Mutations at the interface between an antibody Fv and a Helicobacter arsenate reductase family protein

Target, an arsenate reductase family protein from Helicobacter: MMKVWGIKNCQSVKKALEVLERKNIAYVFIDYKKNPPSAAQIGQWVQQVGIDIVLNVKGKTYRDLQLKDKNLSLDAKIAMMCEYPTLIKRPILEKDEEVYFGFDEQKYEEIL

Starting antibody Fv: VH: QVQLVQSGAEVKKPGASVKVSCKASGYTSTIYPLNWVRQAPGQGLEWMGWIVLSDGQADYAQKVQGRVTMTADTSTSTAYMDLRSLRSDDTAVYYCARLYRDDSNTLNWVWGQGTTVTVSS VL: DIVMTQTPLSLSVTPGQPASISCKSSQSLLLDDGNNLLYWYLQKPGQPPQLLIYEASNRASGVPDRFSGSGSGTDFTLKISRVEAEDVGIYYCMQRFSVQLTFGQGTKVEIK

Modelled complex:
Amino acid sequence: MMKVWGIKNCQSVKKALEVLERKNIAYVFIDYKKNPPSAAQIGQWVQQVGIDIVLNVKGKTYRDLQLKDKNLSLDAKIAMMCEYPTLIKRPILEKDEEVYFGFDEQKYEEIL
Amino acid sequence: QVQLVQSGAEVKKPGASVKVSCKASGYTSTIYPLNWVRQAPGQGLEWMGWIVLSDGQADYAQKVQGRVTMTADTSTSTAYMDLRSLRSDDTAVYYCARLYRDDSNTLNWVWGQGTTVTVSS
Amino acid sequence: DIVMTQTPLSLSVTPGQPASISCKSSQSLLLDDGNNLLYWYLQKPGQPPQLLIYEASNRASGVPDRFSGSGSGTDFTLKISRVEAEDVGIYYCMQRFSVQLTFGQGTKVEIK
Repeated sequence: MMKVWGIKNCQSVKKALEVLERKNIAYVFIDYKKNPPSAAQIGQWVQQVGIDIVLNVKGKTYRDLQLKDKNLSLDAKIAMMCEYPTLIKRPILEKDEEVYFGFDEQKYEEIL
Repeated sequence: QVQLVQSGAEVKKPGASVKVSCKASGYTSTIYPLNWVRQAPGQGLEWMGWIVLSDGQADYAQKVQGRVTMTADTSTSTAYMDLRSLRSDDTAVYYCARLYRDDSNTLNWVWGQGTTVTVSS
Repeated sequence: DIVMTQTPLSLSVTPGQPASISCKSSQSLLLDDGNNLLYWYLQKPGQPPQLLIYEASNRASGVPDRFSGSGSGTDFTLKISRVEAEDVGIYYCMQRFSVQLTFGQGTKVEIK
């Protein structure tokens, strides 16, 4: 069963779900504001794809917390993502042991 | 259940240092940051900083920057707060506190019992 | 630093009567996911603070339903529908919108 993590009111998440629905693909949606991922889950994603793909450095939360100037360690970045899930890029698509961050229509057409 | 147990009360002279310990017991995750908060007599709560126990990454409040060092010993699940160049207005109860999510996915703050530090000439 | 301002600073209440405490922040605590990073604590005499409300409106585990939080952005309110003797203490609001946490001055609640 395919999993999609995100936030209900996010446009990129809505676009990802529309592609899955248009293609009649079954999925489970996880609102990570309400059900935030554990530190273990975030750590696994970071191991799979690297911190630069998981952490949303261009978002408002990253700017508001002023994280650029803090030179955070990897573990501190994971801790911040646990406490502030909007630091995690969205949507997150889990498919066949692989994970994809952010919405890219061309990429979604290739893998789905 | 996570519990935080702190070291005992301290009486110090101005100019000295104090090191307060905070030992976690029960289930612990070294990723969740541990915070230090102090409360001077008759006053409100003042945040001093936080530390990620697993790697020692810390961030300090501007008012205590340069006088405080926060460290951790993961083998004993103990965090330390070392405050140097003590002044009488450092007299306070010092708390450690940790944020975590319980089994019900409810956000909790666990506080230590507090450590009284008295700085008097 | 984000300045947190509580009113009133002191409140004397007849048992069974309601109480209301205001907390205002110097900037918005609203994340782009709609979550307000505002917390309420009660510090009973001789005890460390204990969490009452997290993220503006969610009661912490074990907190009676006579406690409720509301508000968004810069203006927040804690209400106690019927004050009981065990509710005596100092109430603090706290923000986690930045990693530099700040607290309100506190509101002392006493029984008449």

Antibody residues are marked HC (heavy chain) or LC (light chain), and numbering is sequential along each chain. All structures and binding effects are computed rather than measured.

The site is mostly helical. The heavy chain covers the target stretch from Leu72 to Glu83, where Ala76, Ala79 and Met80 offer a nonpolar surface between the acidic Asp75 and Glu83. The light chain meets target Thr61, Asp64, Lys70, Tyr84 and Thr86, and both chains reach the target loop carrying Lys33 and Pro36. Each design is made from the parent sequence, meaning the best one so far, and is compared with it.

Design 1 changes LC aspartate 33 to isoleucine. This CDR-L1 aspartate rests against target Ile7 and Thr86, and its backbone hydrogen-bonds to target Lys33. Predicted affinity after the mutation is greatly reduced. No reliable pose emerges, so the contacts cannot explain the loss.

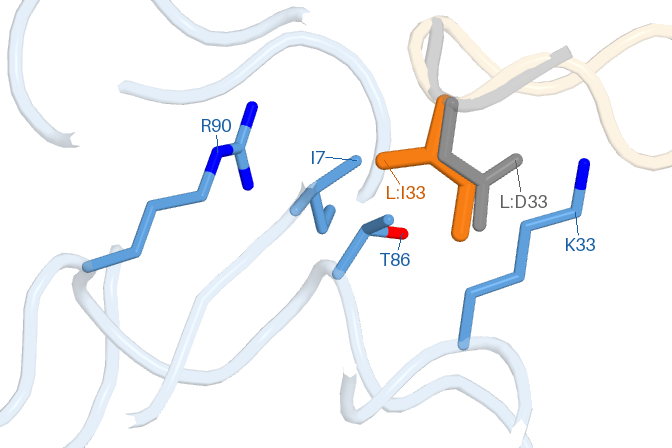
LC aspartate 33 (gray) to isoleucine (orange), overlaid on the parent pose, with target Ile7, Lys33, Thr86 and Arg90 in blue. Dashes in these pictures mark polar contacts in a single prediction; a bond that most other predictions lack is treated as absent in the text.

Design 2 changes LC phenylalanine 97, which lies against target Asp64 from CDR-L3, to valine. One would expect this variant to bind more weakly than the parent sequence. Its pose is uncertain, but valine may be too short to reach the aspartate.

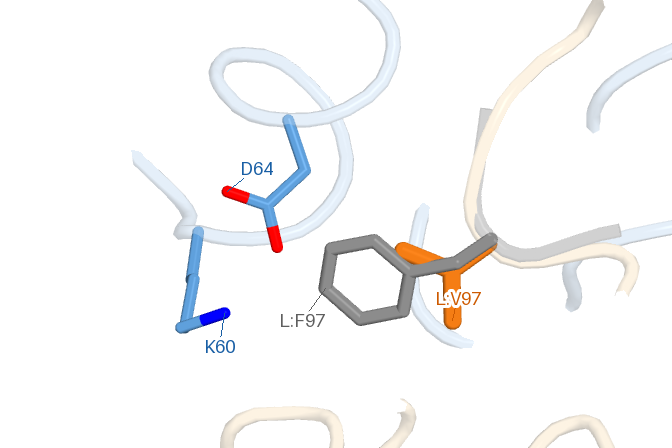
LC phenylalanine 97 to valine, with target Lys60 and Asp64.

Design 3 changes LC valine 99, a CDR-L3 contact with target Lys70, to aspartate. The variant is predicted to bind far worse. It cannot be placed with confidence. Despite the nearby lysine, a carboxylate is probably costly to bury near target Leu65 and Met80.

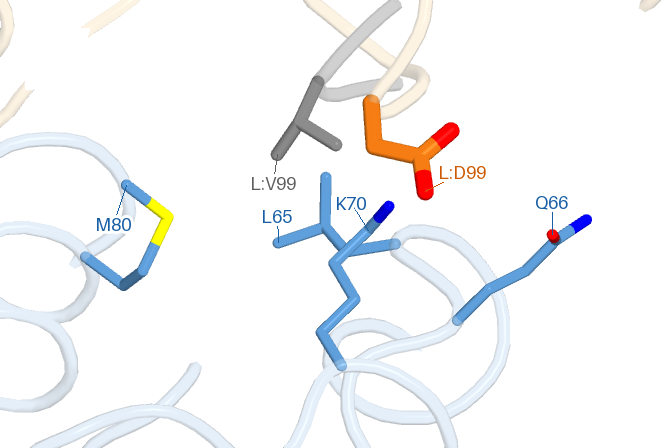
LC valine 99 to aspartate, overlaid on the parent pose, with target Leu65, Lys70 and Met80.

Design 4 changes LC phenylalanine 97, the ring against target Asp64, to histidine. In the model, it performs better than the parent sequence, and the mutation is carried forward. Histidine keeps the packing and adds a hydrogen bond to Asp64, suggesting that a polar ring suits this acidic neighbor. The LC Leu30 backbone also gains a hydrogen bond to target Lys60, and LC Arg96 settles against target Tyr84.

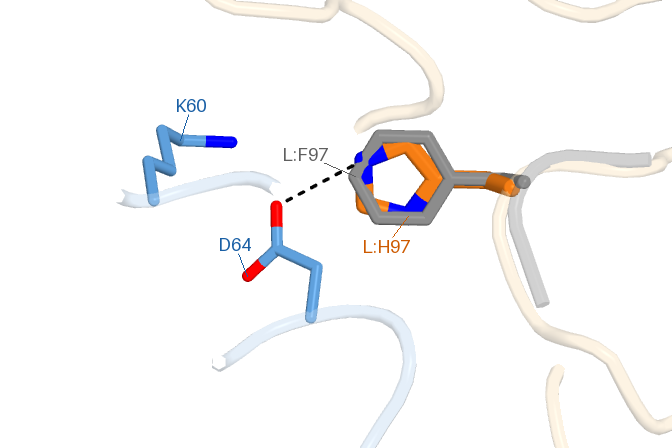
LC phenylalanine 97 to histidine, with target Lys60 and Asp64.

Design 5 changes HC asparagine 105 to tyrosine. This CDR-H3 asparagine hydrogen-bonds to the backbone of target Lys34 and touches target Pro36. Predicted affinity is essentially unchanged. Tyrosine only grazes target Asn35 and Pro36, so the lost bond appears to contribute little. The parent sequence is kept.

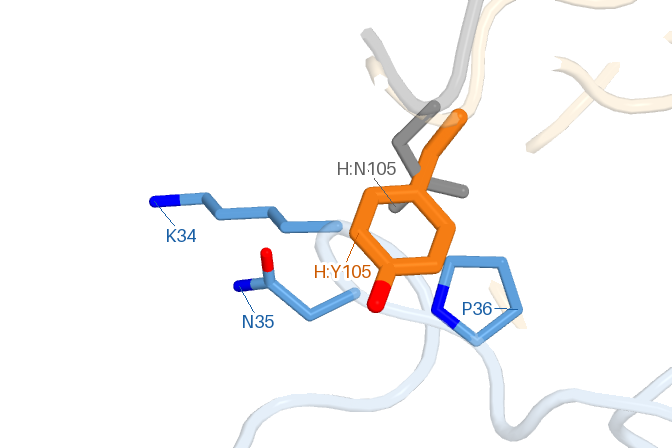
HC asparagine 105 to tyrosine, with target Lys34, Asn35 and Pro36.

Design 6 combines HC asparagine 105 to glycine with LC valine 99 to proline. The asparagine contacts target Lys34 and Pro36, and the valine target Lys70. One would expect this variant to bind much more weakly. No dependable pose is obtained. Either glycine's flexibility or proline's rigidity could disturb a loop, and their effects cannot be separated.

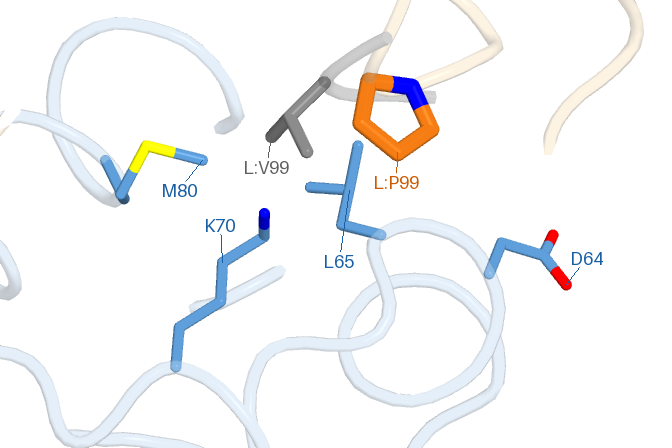
LC valine 99 to proline, with target Asp64, Leu65, Lys70 and Met80.

Design 7 pairs HC glutamine 57 to asparagine with LC valine 99 to proline. The CDR-H2 glutamine lies against target Leu72 and Ala76 and bonds to the target Ser73 backbone, while the valine meets target Lys70. The variant is predicted to bind far worse. Its contacts are unresolved. The proline shared with design 6 is a suspect, although the shorter amide may also matter.

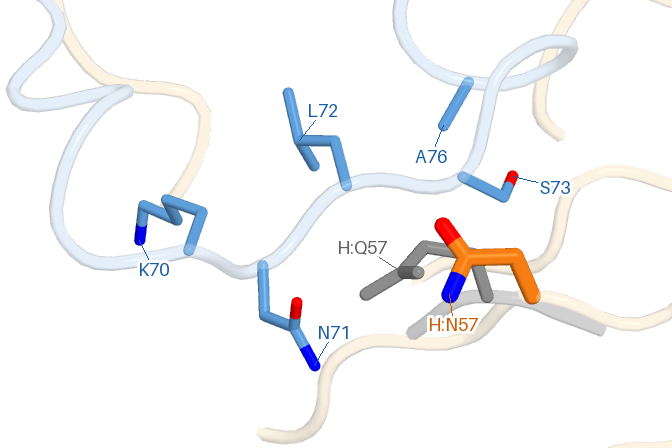
HC glutamine 57 to asparagine, with target Leu72, Ser73 and Ala76.

Design 8 changes LC asparagine 35, a CDR-L1 contact with target Lys33, to serine. In the model, it performs on par with the parent sequence and is not adopted. Serine scarcely reaches the lysine, while HC Arg101 gains a hydrogen bond to the target Cys82 backbone. The original contact seems minor or readily offset.

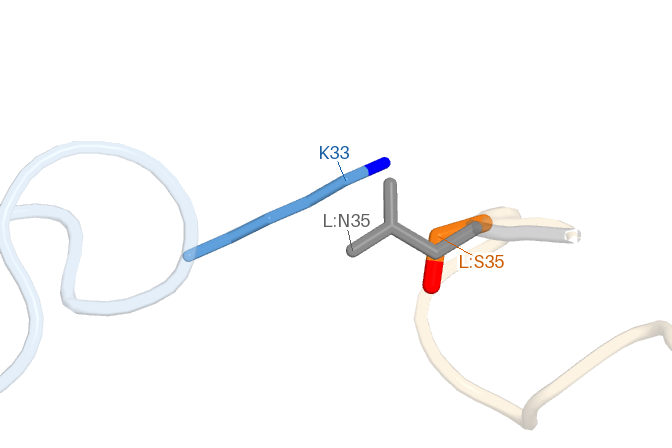
LC asparagine 35 to serine, with target Lys33.

Design 9 combines LC aspartate 32 to glutamate with LC valine 99 to proline. The CDR-L1 aspartate touches target Lys60 and forms a salt bridge with target Arg90, and the valine touches target Lys70. Predicted affinity is reduced. Glutamate keeps both contacts, adding target Thr86 and a hydrogen bond to the Lys60 backbone. Proline meets target Leu65 and Lys70, but LC Arg96 loses its hydrogen bond to the target Glu83 backbone, possibly because CDR-L3 is distorted.

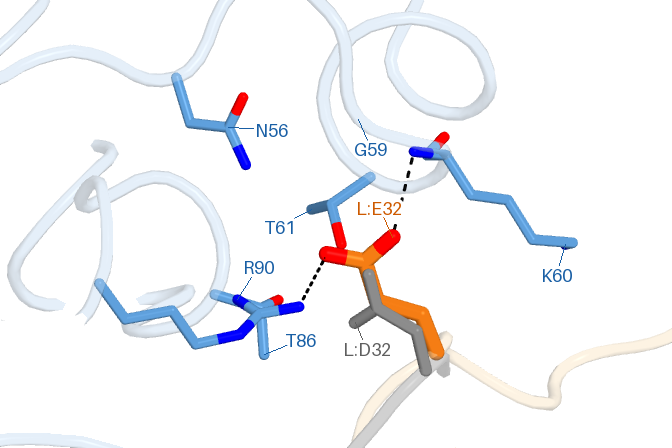
LC aspartate 32 to glutamate, with target Lys60, Thr61, Thr86 and Arg90.

Design 10 combines HC proline 33 to arginine with LC aspartate 32 to glutamate. The CDR-H1 proline sits against target Ala79 and Glu83, and the aspartate contacts target Lys60 and Arg90. One would expect this variant to bind much more tightly, and it becomes the parent sequence. Arginine lies along target Met80 and forms a salt bridge with Glu83. Glutamate keeps the aspartate's partners, touches target Thr86 and hydrogen-bonds to the side chain and backbone of target Thr61. Elsewhere, HC Gln57 and HC Asn105 gain hydrogen bonds, while LC Leu30, LC Asn35 and LC Arg96 lose contacts. Longer reach to complementary polar groups plausibly explains the gain, but neither mutation is tested alone.

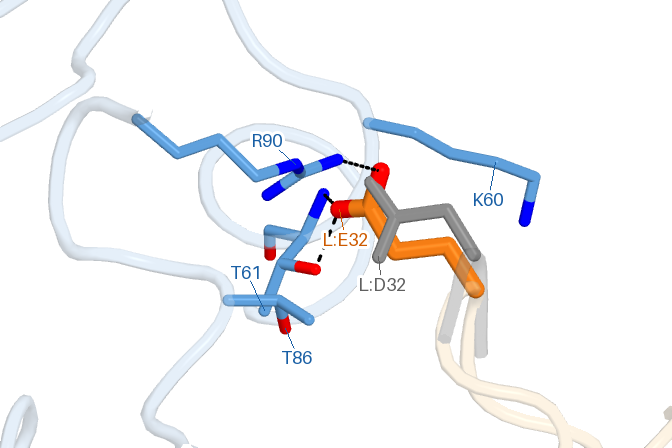
LC aspartate 32 to glutamate, with target Lys60, Thr61, Thr86 and Arg90.

Design 11 combines HC aspartate 55 to glutamate with HC arginine 101 to aspartate. The CDR-H2 aspartate hydrogen-bonds to target Ser73 near the like-charged target Asp75, and the CDR-H3 arginine touches target Pro36. Predicted affinity is about the same, and neither mutation is kept. Both replacements preserve these contacts, including the unfavorable charge pairing, which may explain the result.

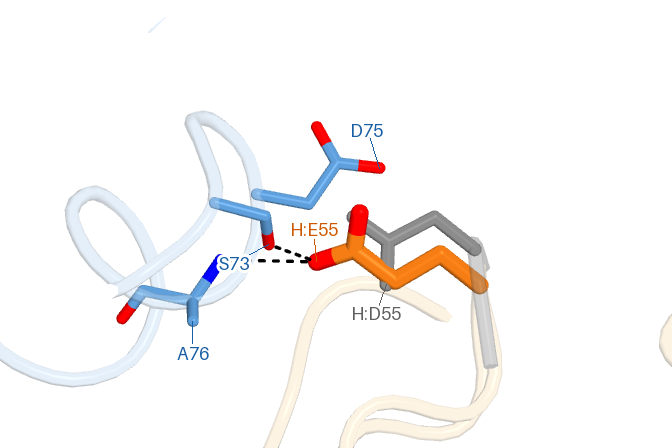
HC aspartate 55 to glutamate, with target Ser73, Asp75 and Ala76.

Design 12 changes LC glutamate 32, which contacts target Lys60, Thr61, Thr86 and Arg90, to glutamine. One would expect this variant to bind about as tightly as the parent sequence, which is retained. Glutamine loses the salt bridge but still hydrogen-bonds to Thr61 and touches Thr86. Length and hydrogen bonding may therefore matter more than charge here.

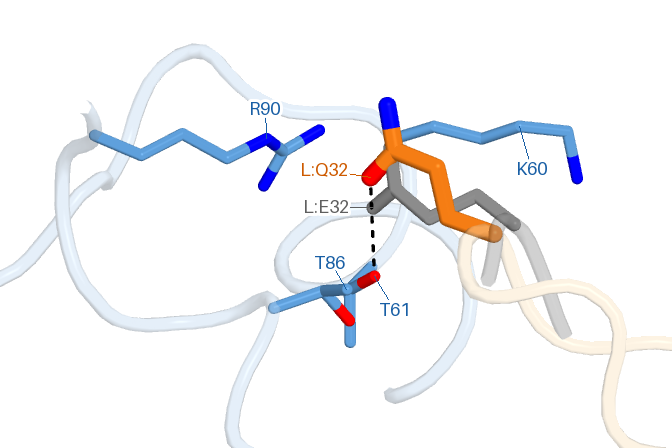
LC glutamate 32 to glutamine, with target Lys60, Thr61, Thr86 and Arg90.

Design 13 changes HC serine 54, which hydrogen-bonds to target Asp75 from CDR-H2, to glutamate. The variant is predicted to bind worse. The bond disappears and glutamate presses against Asp75, so repulsion between the carboxylates is a likely cause.

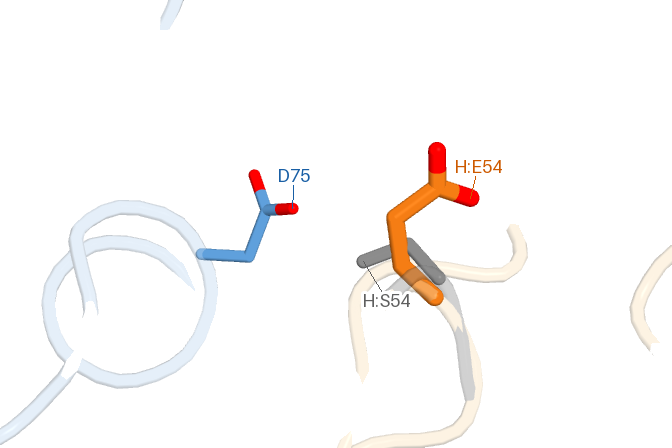
HC serine 54 to glutamate, with target Asp75.

Design 14 combines HC arginine 33 to leucine with LC histidine 97 to arginine. The original arginine contacts target Met80 and Glu83, and the histidine rests against target Asp64. In the model, the variant performs on par with the parent sequence and is not adopted. Leucine covers target Ala79, Met80 and Glu83 without a salt bridge, while the new arginine forms one with Asp64, close to the like-charged target Lys60. The effects may cancel, or both mutations may be tolerated.

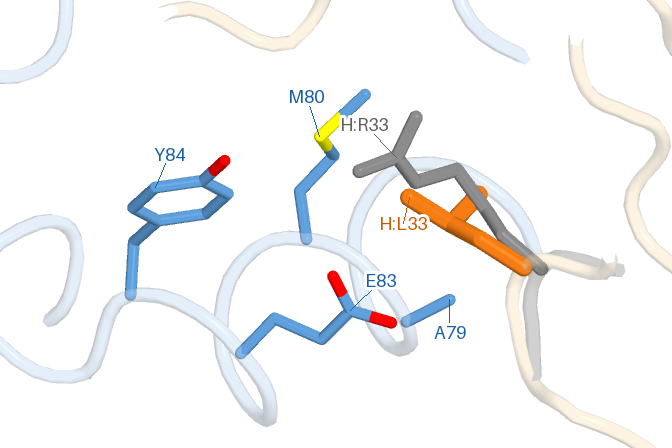
HC arginine 33 to leucine, with target Ala79, Met80 and Glu83.

Design 15 changes HC leucine 99, a CDR-H3 contact with target Glu83, to phenylalanine. Predicted affinity is roughly unchanged, and the parent sequence stands. The ring only brushes Glu83, suggesting that close packing here adds little.

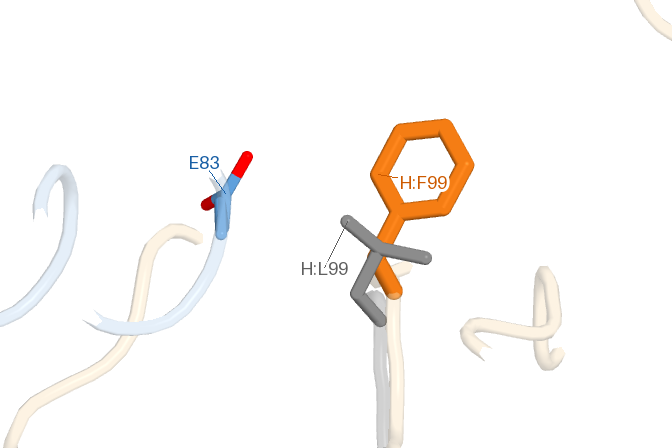
HC leucine 99 to phenylalanine, with target Glu83.

Design 16 combines HC valine 52 to tyrosine with LC aspartate 33 to tyrosine. The CDR-H2 valine sits against target Asp75 and Ala76, and the aspartate contacts target Lys33 and Thr86. One would expect this variant to bind much more weakly. HC Tyr52 trades Ala76 for target Ala79. LC Tyr33 keeps the backbone hydrogen bond but leaves Thr86 for target Ile7, Asn9 and Cys10. These contacts do not clearly explain the loss, though either ring may be too bulky.

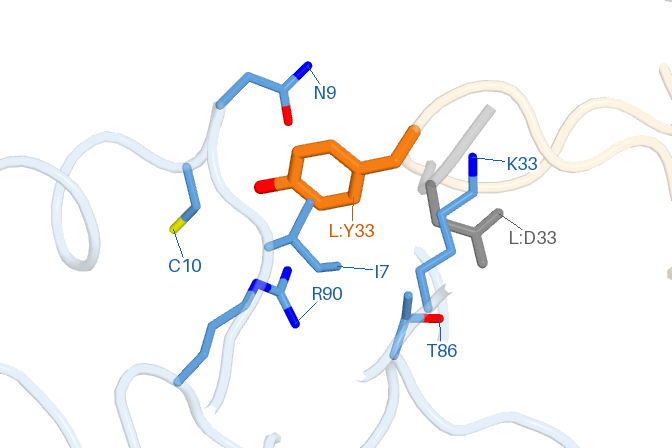
LC aspartate 33 to tyrosine, with target Ile7, Asn9, Cys10, Lys33 and Thr86.

The best overall is design 10, which is predicted to bind far better than the starting Fv. It carries HC proline 33 to arginine, LC aspartate 32 to glutamate and LC phenylalanine 97 to histidine.

Final sequence: VH: QVQLVQSGAEVKKPGASVKVSCKASGYTSTIYRLNWVRQAPGQGLEWMGWIVLSDGQADYAQKVQGRVTMTADTSTSTAYMDLRSLRSDDTAVYYCARLYRDDSNTLNWVWGQGTTVTVSS VL: DIVMTQTPLSLSVTPGQPASISCKSSQSLLLEDGNNLLYWYLQKPGQPPQLLIYEASNRASGVPDRFSGSGSGTDFTLKISRVEAEDVGIYYCMQRHSVQLTFGQGTKVEIK

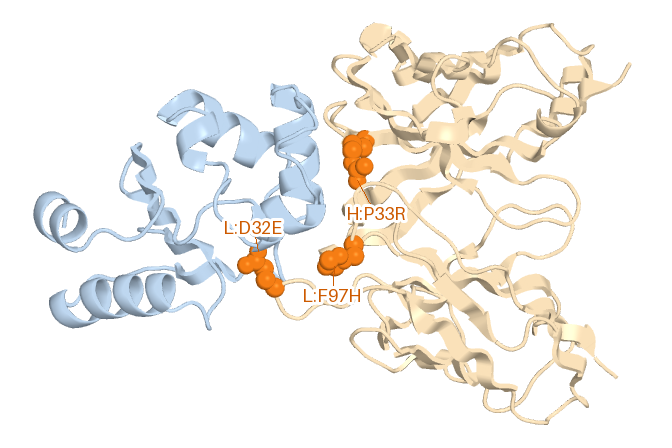
The final complex, with the target in pale blue, the antibody in pale orange and the mutated side chains as orange spheres.

The predictions favor a binder that meets this target's charged and polar groups while covering the nonpolar surface around target Met80. They favor a hydrogen-bond donor such as histidine at LC 97, facing target Asp64, and glutamate or glutamine at LC 32, reaching target Thr61. At HC 33 they favor arginine across target Met80 and Glu83, although leucine is comparable when paired with LC Arg97. A small hydroxyl suits HC 54, and a compact nonpolar valine suits LC 99. HC Trp50, HC Asp59 and LC Arg96 also support the modelled interface but are untested, whereas HC 99, HC 105 and LC 35 each tolerate a substitution.

The predictions disfavor acidic side chains at HC 54 and LC 99, valine at LC 97 and isoleucine in place of LC Asp33. On evidence from paired mutations only, they also argue against proline at LC 99 and against tyrosines at HC 52 and LC 33 together.